Researcher: The target is a sensory transduction regulator from Sporosarcina, possibly just one domain of it. Its sequence is: MINSEIFSKKLMEDDILMERTQDEDGVYFRVRQTLDYGNDVVVAVFFTNSESIVDINIFNIVQINNPAKKAELHSLLNEFNEKFRYIKFIDFDGHVAAQYSYNIEDHFNPQAVINYIGLFLNAAEKVYPALIELKKA

The starting design is a minibinder of 83 residues: DFEADTLFEILFLGMKIKRKLDRNEPFTPKEVEGKYEAFLELAERLEEFIAEGEEPSEYFLYQFERLAELIERMFARAAEQAQ

Where does it sit?

Modeller: Mostly on the target's strands and neighbouring loops. The binder's first helix lays F8, L11, F12 and M15 against a largely nonpolar patch that includes target Y28, V42, A44, F46, F59 and F92. Its second helix approaches the acidic loop at target E24 and D25, and its third reaches target Q63, N65 and D93. All structures here are computed, and every change in binding is a prediction rather than a measurement. Each mutant is built on the best design so far, the incumbent, and compared with it.

Researcher: What happens with E9L and K16E?

Modeller: The pair is predicted to destabilize the complex severely. Binder E9 forms a salt bridge with target R30, and binder K16 pairs with target D23 and D25. The mutant has no reliable pose, so its contacts are unknown. Plausibly, leucine forfeits a charge pair while glutamate brings repulsion to an acidic loop.

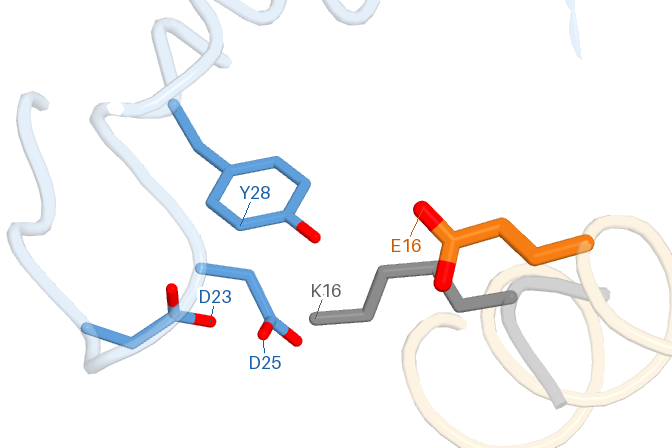
Binder swap K16E beside target D23, D25 and Y28, with the old side chain gray, the new one orange and target residues blue. Here and below, any dashes link polar atoms that lie close in one sampled model; the discussion ignores those that don't recur across predictions.

Researcher: And F8P with R66N?

Modeller: This mutant comes out far behind in the prediction and cannot be placed with confidence. Binder F8 rests on target Y28, R30, V42, A44 and F59, while binder R66 pairs with target D93. Proline removes a broad ring and tends to disrupt helices, making it the likelier culprit, though asparagine also gives up a charge.

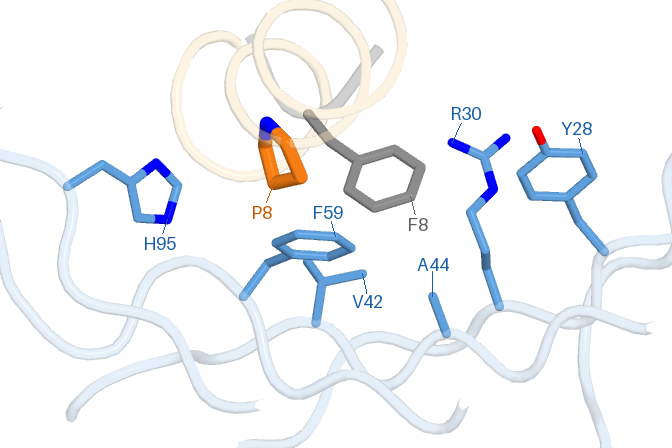
Binder swap F8P with target Y28, R30, V42, A44, F59 and H95.

Researcher: What about A4S and F8L?

Modeller: A large destabilization is predicted, again with no trustworthy pose. Binder A4 only grazes target R32, so F8 has more to lose. Leucine suits a helix but probably cannot cover the same surface as the ring. Serine, a weaker helix former than alanine, may contribute.

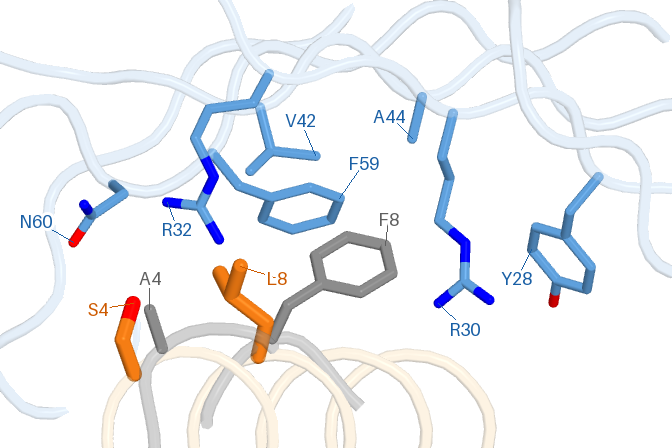
Binder swaps F8L and A4S with target Y28, R30, R32, V42, A44, F59 and N60.

Researcher: How do G14L and K16R fare?

Modeller: They come out level in the prediction, and the incumbent stays. Binder R16 keeps lysine's salt bridges to target D23 and D25, as expected of another long, positive side chain. Binder G14 just brushes target F92, and leucine there finds no lasting partner.

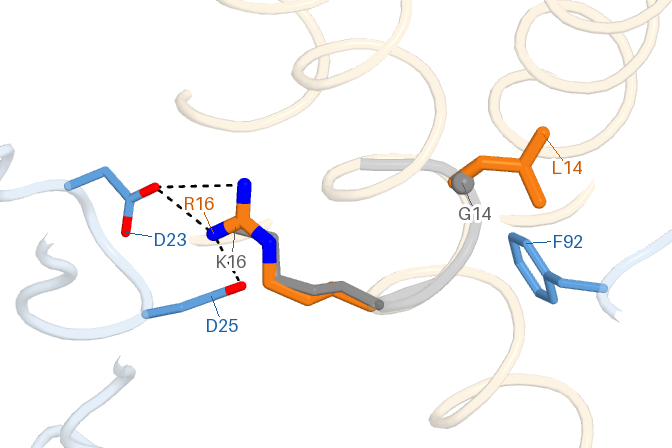
Binder swaps K16R and G14L with target D23, D25 and F92.

Researcher: What do K18E and Y62Q do?

Modeller: They are predicted to destabilize the complex. Binder K18 lies against target F92, and Y62, on the third helix, skims target N65 and D93. Neither replacement holds a steady contact. Lysine's long carbon chain may suit the aromatic ring better than glutamate, which also brings negative charge toward target D93.

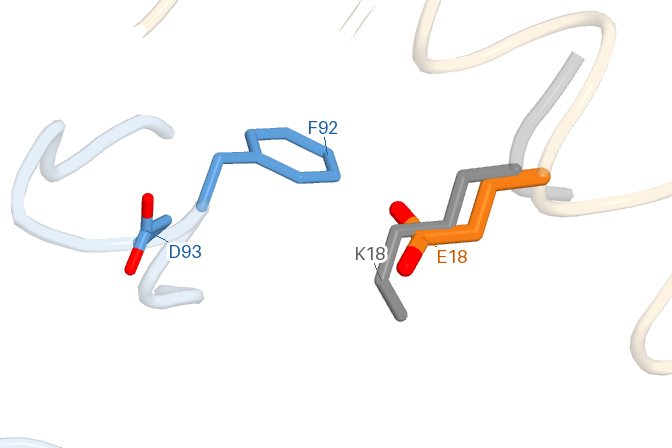
Binder swap K18E with target F92 and D93.

Researcher: And E31N with Y62K?

Modeller: That mutant falls behind in the prediction. Binder E31, on the second helix, sits near the like charge of target D25. Asparagine removes that repulsion but hardly reaches the loop, and binder K62 only grazes target N65. These contacts do not explain the loss well.

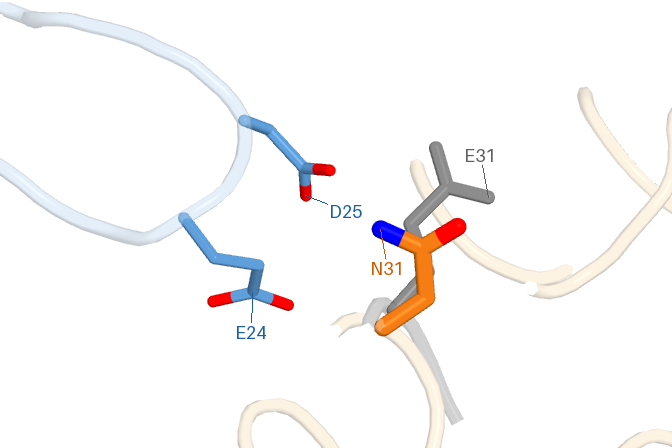
Binder swap E31N with target E24 and D25.

Researcher: What about E31H and Y59D?

Modeller: Together they are predicted to stabilize the complex, and both carry forward. Binder H31 replaces the repulsion with a hydrogen bond to target D25 and leans on E24. On the third helix, binder Y59 rests against target Q63 and N65. Aspartate keeps the Q63 contact, hydrogen-bonds to N65 and adds a salt bridge to target K135. Better charge matching at either site could explain the gain, which comes despite some lost packing by binder F8 and F12.

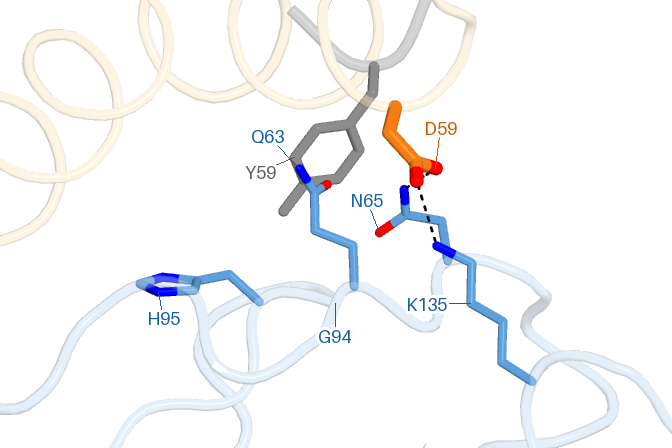
Binder swap Y59D with target Q63, N65, G94, H95 and K135.

Researcher: How do L11Q and Y62S compare?

Modeller: They come out behind in the prediction. In the incumbent, binder L11 nestles against target N60 and H95, and Y62 against target N65. Glutamine keeps H95 and hydrogen-bonds to N60, while serine hydrogen-bonds to N65. The new bonds may not repay the lost nonpolar surface, since polar groups must shed water to enter an interface.

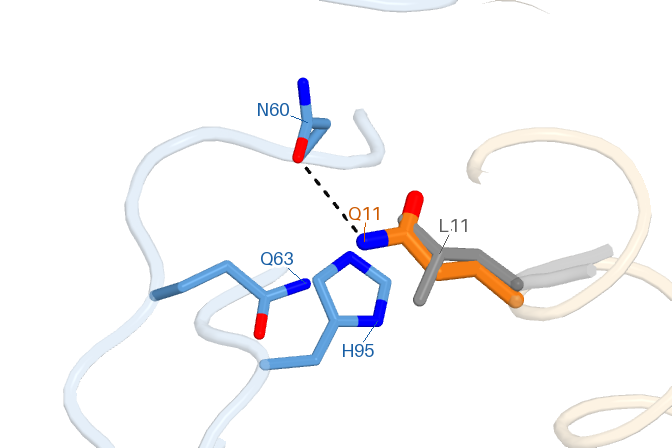
Binder swap L11Q with target N60, Q63 and H95.

Researcher: And A4L with R66K?

Modeller: This mutant comes out ahead in the prediction and becomes the incumbent. Where alanine scarcely reaches target R32, binder L4 fits against R32, D40 and V42. Binder K66 touches target D93 just as arginine does. Binder F8 also regains target Y28 and A44. Leucine extending the first helix's packing is the more visible explanation, but the swaps are not separated.

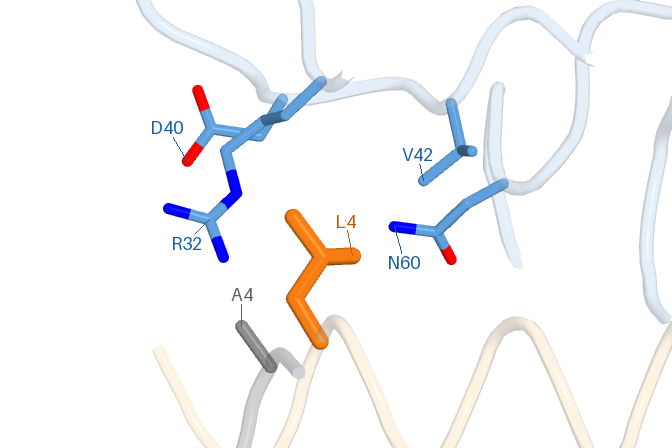
Binder swap A4L with target R32, D40, V42 and N60.

Researcher: What happens with L11Q and K66R?

Modeller: The prediction is a less stable complex. Binder L11 now rests on target F59 and H95, and glutamine trades the F59 ring for a hydrogen bond and packing with N60. Binder R66 keeps the contact with target D93. Both mutants carrying L11Q lose ground, which suggests that this position prefers a nonpolar side chain.

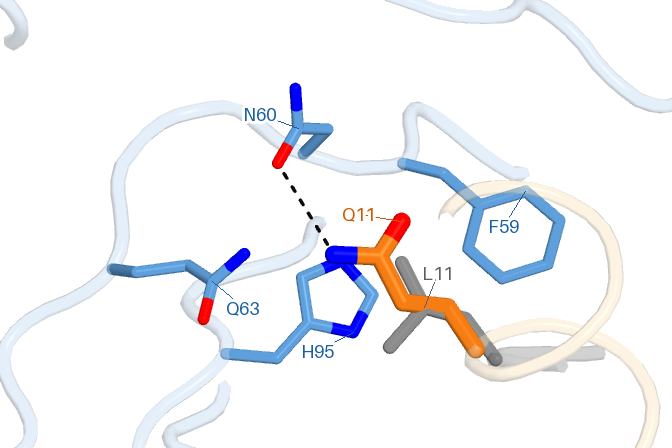
Binder swap L11Q with target F59, N60, Q63 and H95.

Researcher: What about L7I and Y62F?

Modeller: The pair is predicted to destabilize the complex. Binder L7 skims target N60 and Q63, isoleucine skims only Q63, and binder F62 lies on target N65 as tyrosine does. Those small differences explain little. Binder L4, F8 and E9 each lose some packing, so the beta-branched isoleucine may unsettle the first helix.

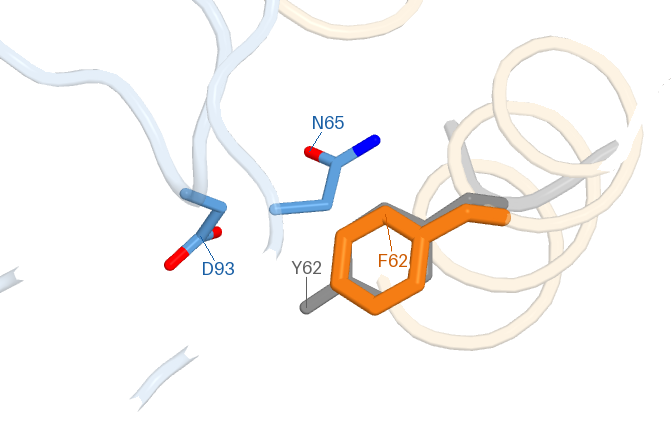
Binder swap Y62F with target N65 and D93.

Researcher: And F8L with E9K?

Modeller: They trail the incumbent in the prediction. Binder L8 keeps target V42 and picks up N60, but loses Y28, R30, A44 and F59. Binder K9 gives up the salt bridge to target R30, whose charge it now shares, and has no steady partner. Either loss could account for the result.

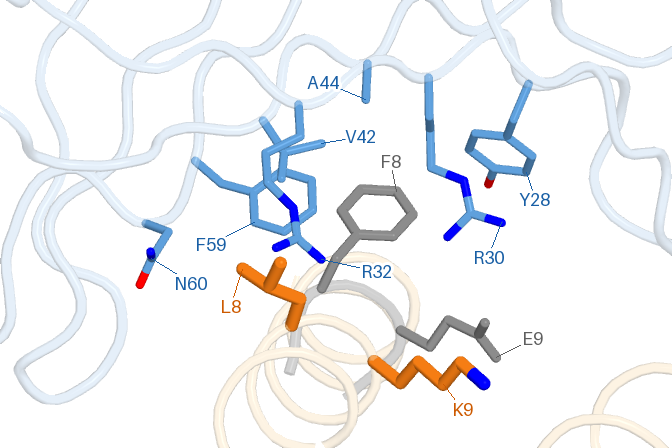
Binder swaps F8L and E9K with target Y28, R30, R32, V42, A44, F59 and N60.

Researcher: How do K30A and Q63R fare?

Modeller: They come out behind in the prediction. Binder position 30 only brushes target E24, before and after. Binder Q63 hydrogen-bonds to the target's own Q63 and to the backbone of target D93. Arginine keeps the backbone bond and adds one to target F92, but loses the bond to Q63. Binder F8 also shifts off target Y28 and R30, so the longer side chain may be nudging the binder out of position.

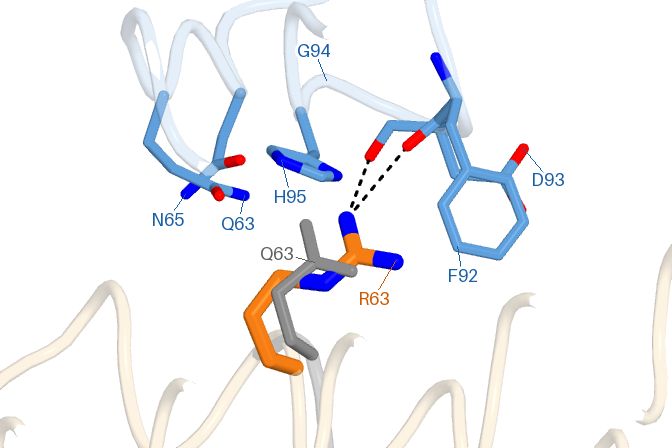
Binder swap Q63R with target Q63, N65, F92, D93, G94 and H95.

Researcher: What do K16H and D59Y do?

Modeller: They are predicted to destabilize the complex greatly. Binder H16, shorter than lysine and mostly uncharged, touches target Y28 and loses the salt bridges to D23 and D25. Binder Y59 still meets target Q63 and N65, but without the hydrogen bond to N65 or the salt bridge to K135. Losing charge pairs on both helices probably explains the size of the drop.

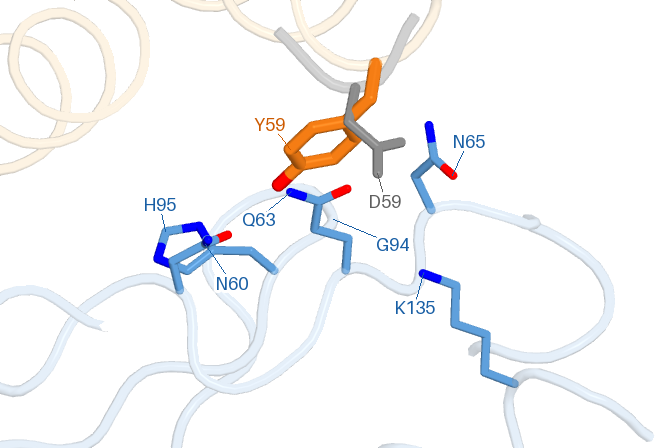
Binder swap D59Y with target N60, Q63, N65, G94, H95 and K135.

Researcher: And K16R with H31Q?

Modeller: The prediction puts this mutant ahead, and both swaps join the incumbent. Binder R16 preserves the salt bridges to target D23 and D25. Binder H31 by now only grazes target E24 and D25, whereas glutamine settles against E24. K16R makes no clear difference alongside G14L, which hints that glutamine matters here, but neither swap is tested alone.

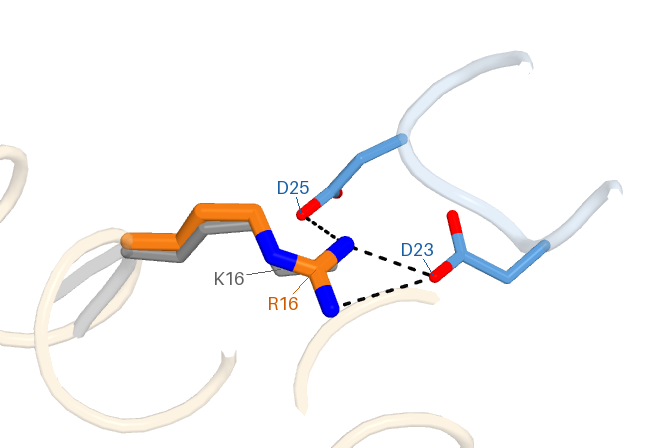
Binder swap K16R with target D23 and D25.

Researcher: What about F12Y and Q63E?

Modeller: A less stable complex is predicted. Binder Y12 keeps phenylalanine's contacts with target Y28, F46 and F59, though its hydroxyl may be costly to bury. Binder E63 still bonds to target Q63 but loses the backbone of D93. Unlike glutamine, charged glutamate cannot donate a hydrogen bond, which may be the reason.

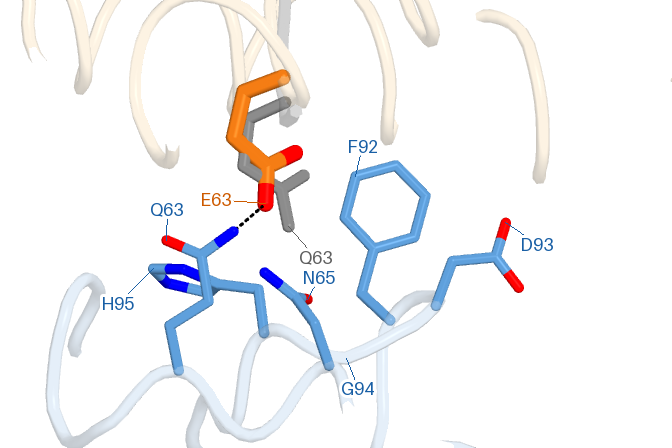
Binder swap Q63E with target Q63, N65, F92, D93, G94 and H95.

Researcher: How do I10V and L11V compare?

Modeller: Predicted stability is essentially unchanged, so neither is kept. Binder position 10 has no lasting target contact with either residue. Binder V11 retains target F59 and H95 and also touches F92, so a smaller nonpolar side chain appears adequate.

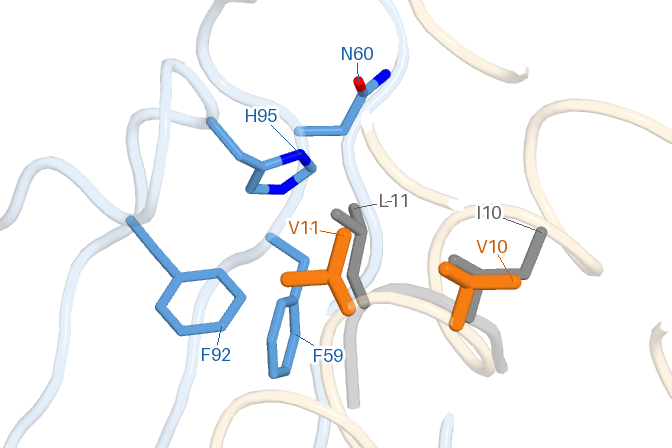
Binder swaps L11V and I10V with target F59, N60, F92 and H95.

Researcher: And L11E with R16G?

Modeller: That mutant comes out a long way behind in the prediction. Binder E11 leaves target F59, lying against N60 and H95 and hydrogen-bonding to Q63. Binder G16 loses the salt bridges to target D23 and D25, and glycine tends to weaken helices. A charge beside the nonpolar patch and an unpaired acidic loop probably both hurt.

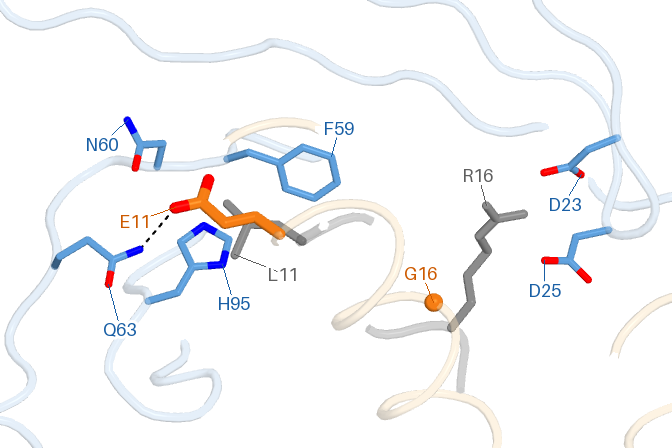
Binder swaps L11E and R16G with target D23, D25, F59, N60, Q63 and H95.

Researcher: What happens with L11M and K30N?

Modeller: They roughly tie with the incumbent in the prediction and are not carried forward. Binder M11 keeps target F59 and H95 and adds N60, consistent with a tolerance for different nonpolar shapes. Binder K30 rests on target E24, and asparagine loosens that contact with no evident net cost.

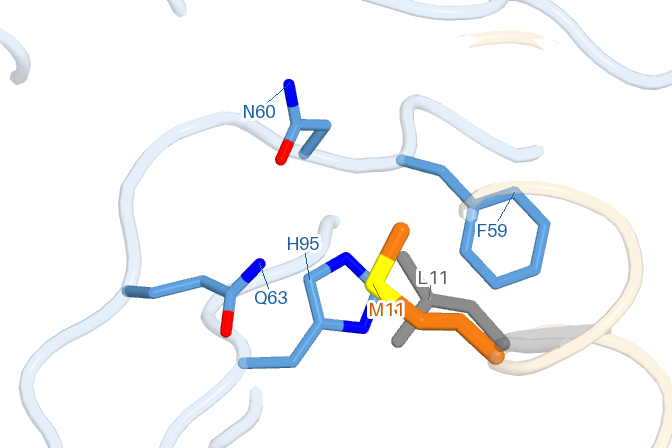
Binder swap L11M with target F59, N60, Q63 and H95.

Researcher: Which design is best overall?

Modeller: The incumbent carrying A4L, K16R, E31Q, Y59D and R66K. It comes out far ahead of the start in the prediction, with a confidently modelled interface. Its sequence is: DFELDTLFEILFLGMRIKRKLDRNEPFTPKQVEGKYEAFLELAERLEEFIAEGEEPSEDFLYQFEKLAELIERMFARAAEQAQ

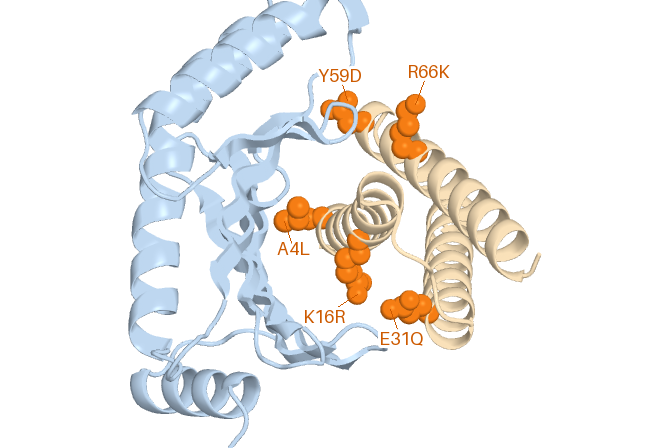
The whole final complex, with the target pale blue, the binder pale orange and the side chains that differ from the start as orange spheres.

Researcher: So what does this target want from a binder?

Modeller: Since the swaps come in pairs, each preference is an inference. The predictions favor a nonpolar face on the first helix: phenylalanine at binder positions 8 and 12 over the patch around target Y28 and F59, leucine at 4 reaching target V42, and leucine, valine or methionine at 11. Binder M15 also covers target F59 and F92, but is never varied.

Around that core they favor matched charges: lysine or arginine at binder 16 for target D23 and D25, glutamate at binder 9 for target R30, and aspartate at binder 59 for target K135. The untested binder K35 also pairs with target E24 and D25. Neutral glutamine suits binder 31 beside that acidic loop, and binder 63, where it bonds to both target Q63 and the backbone of D93. Binder K18 and Y62 seem worth keeping, although the case for tyrosine is indirect.

The predictions argue against leucine or proline at binder 8, polar residues at 11, charged ones at 63, and removing or reversing the charge at 9 or 16. They also warn against trading nonpolar packing for an extra hydrogen bond.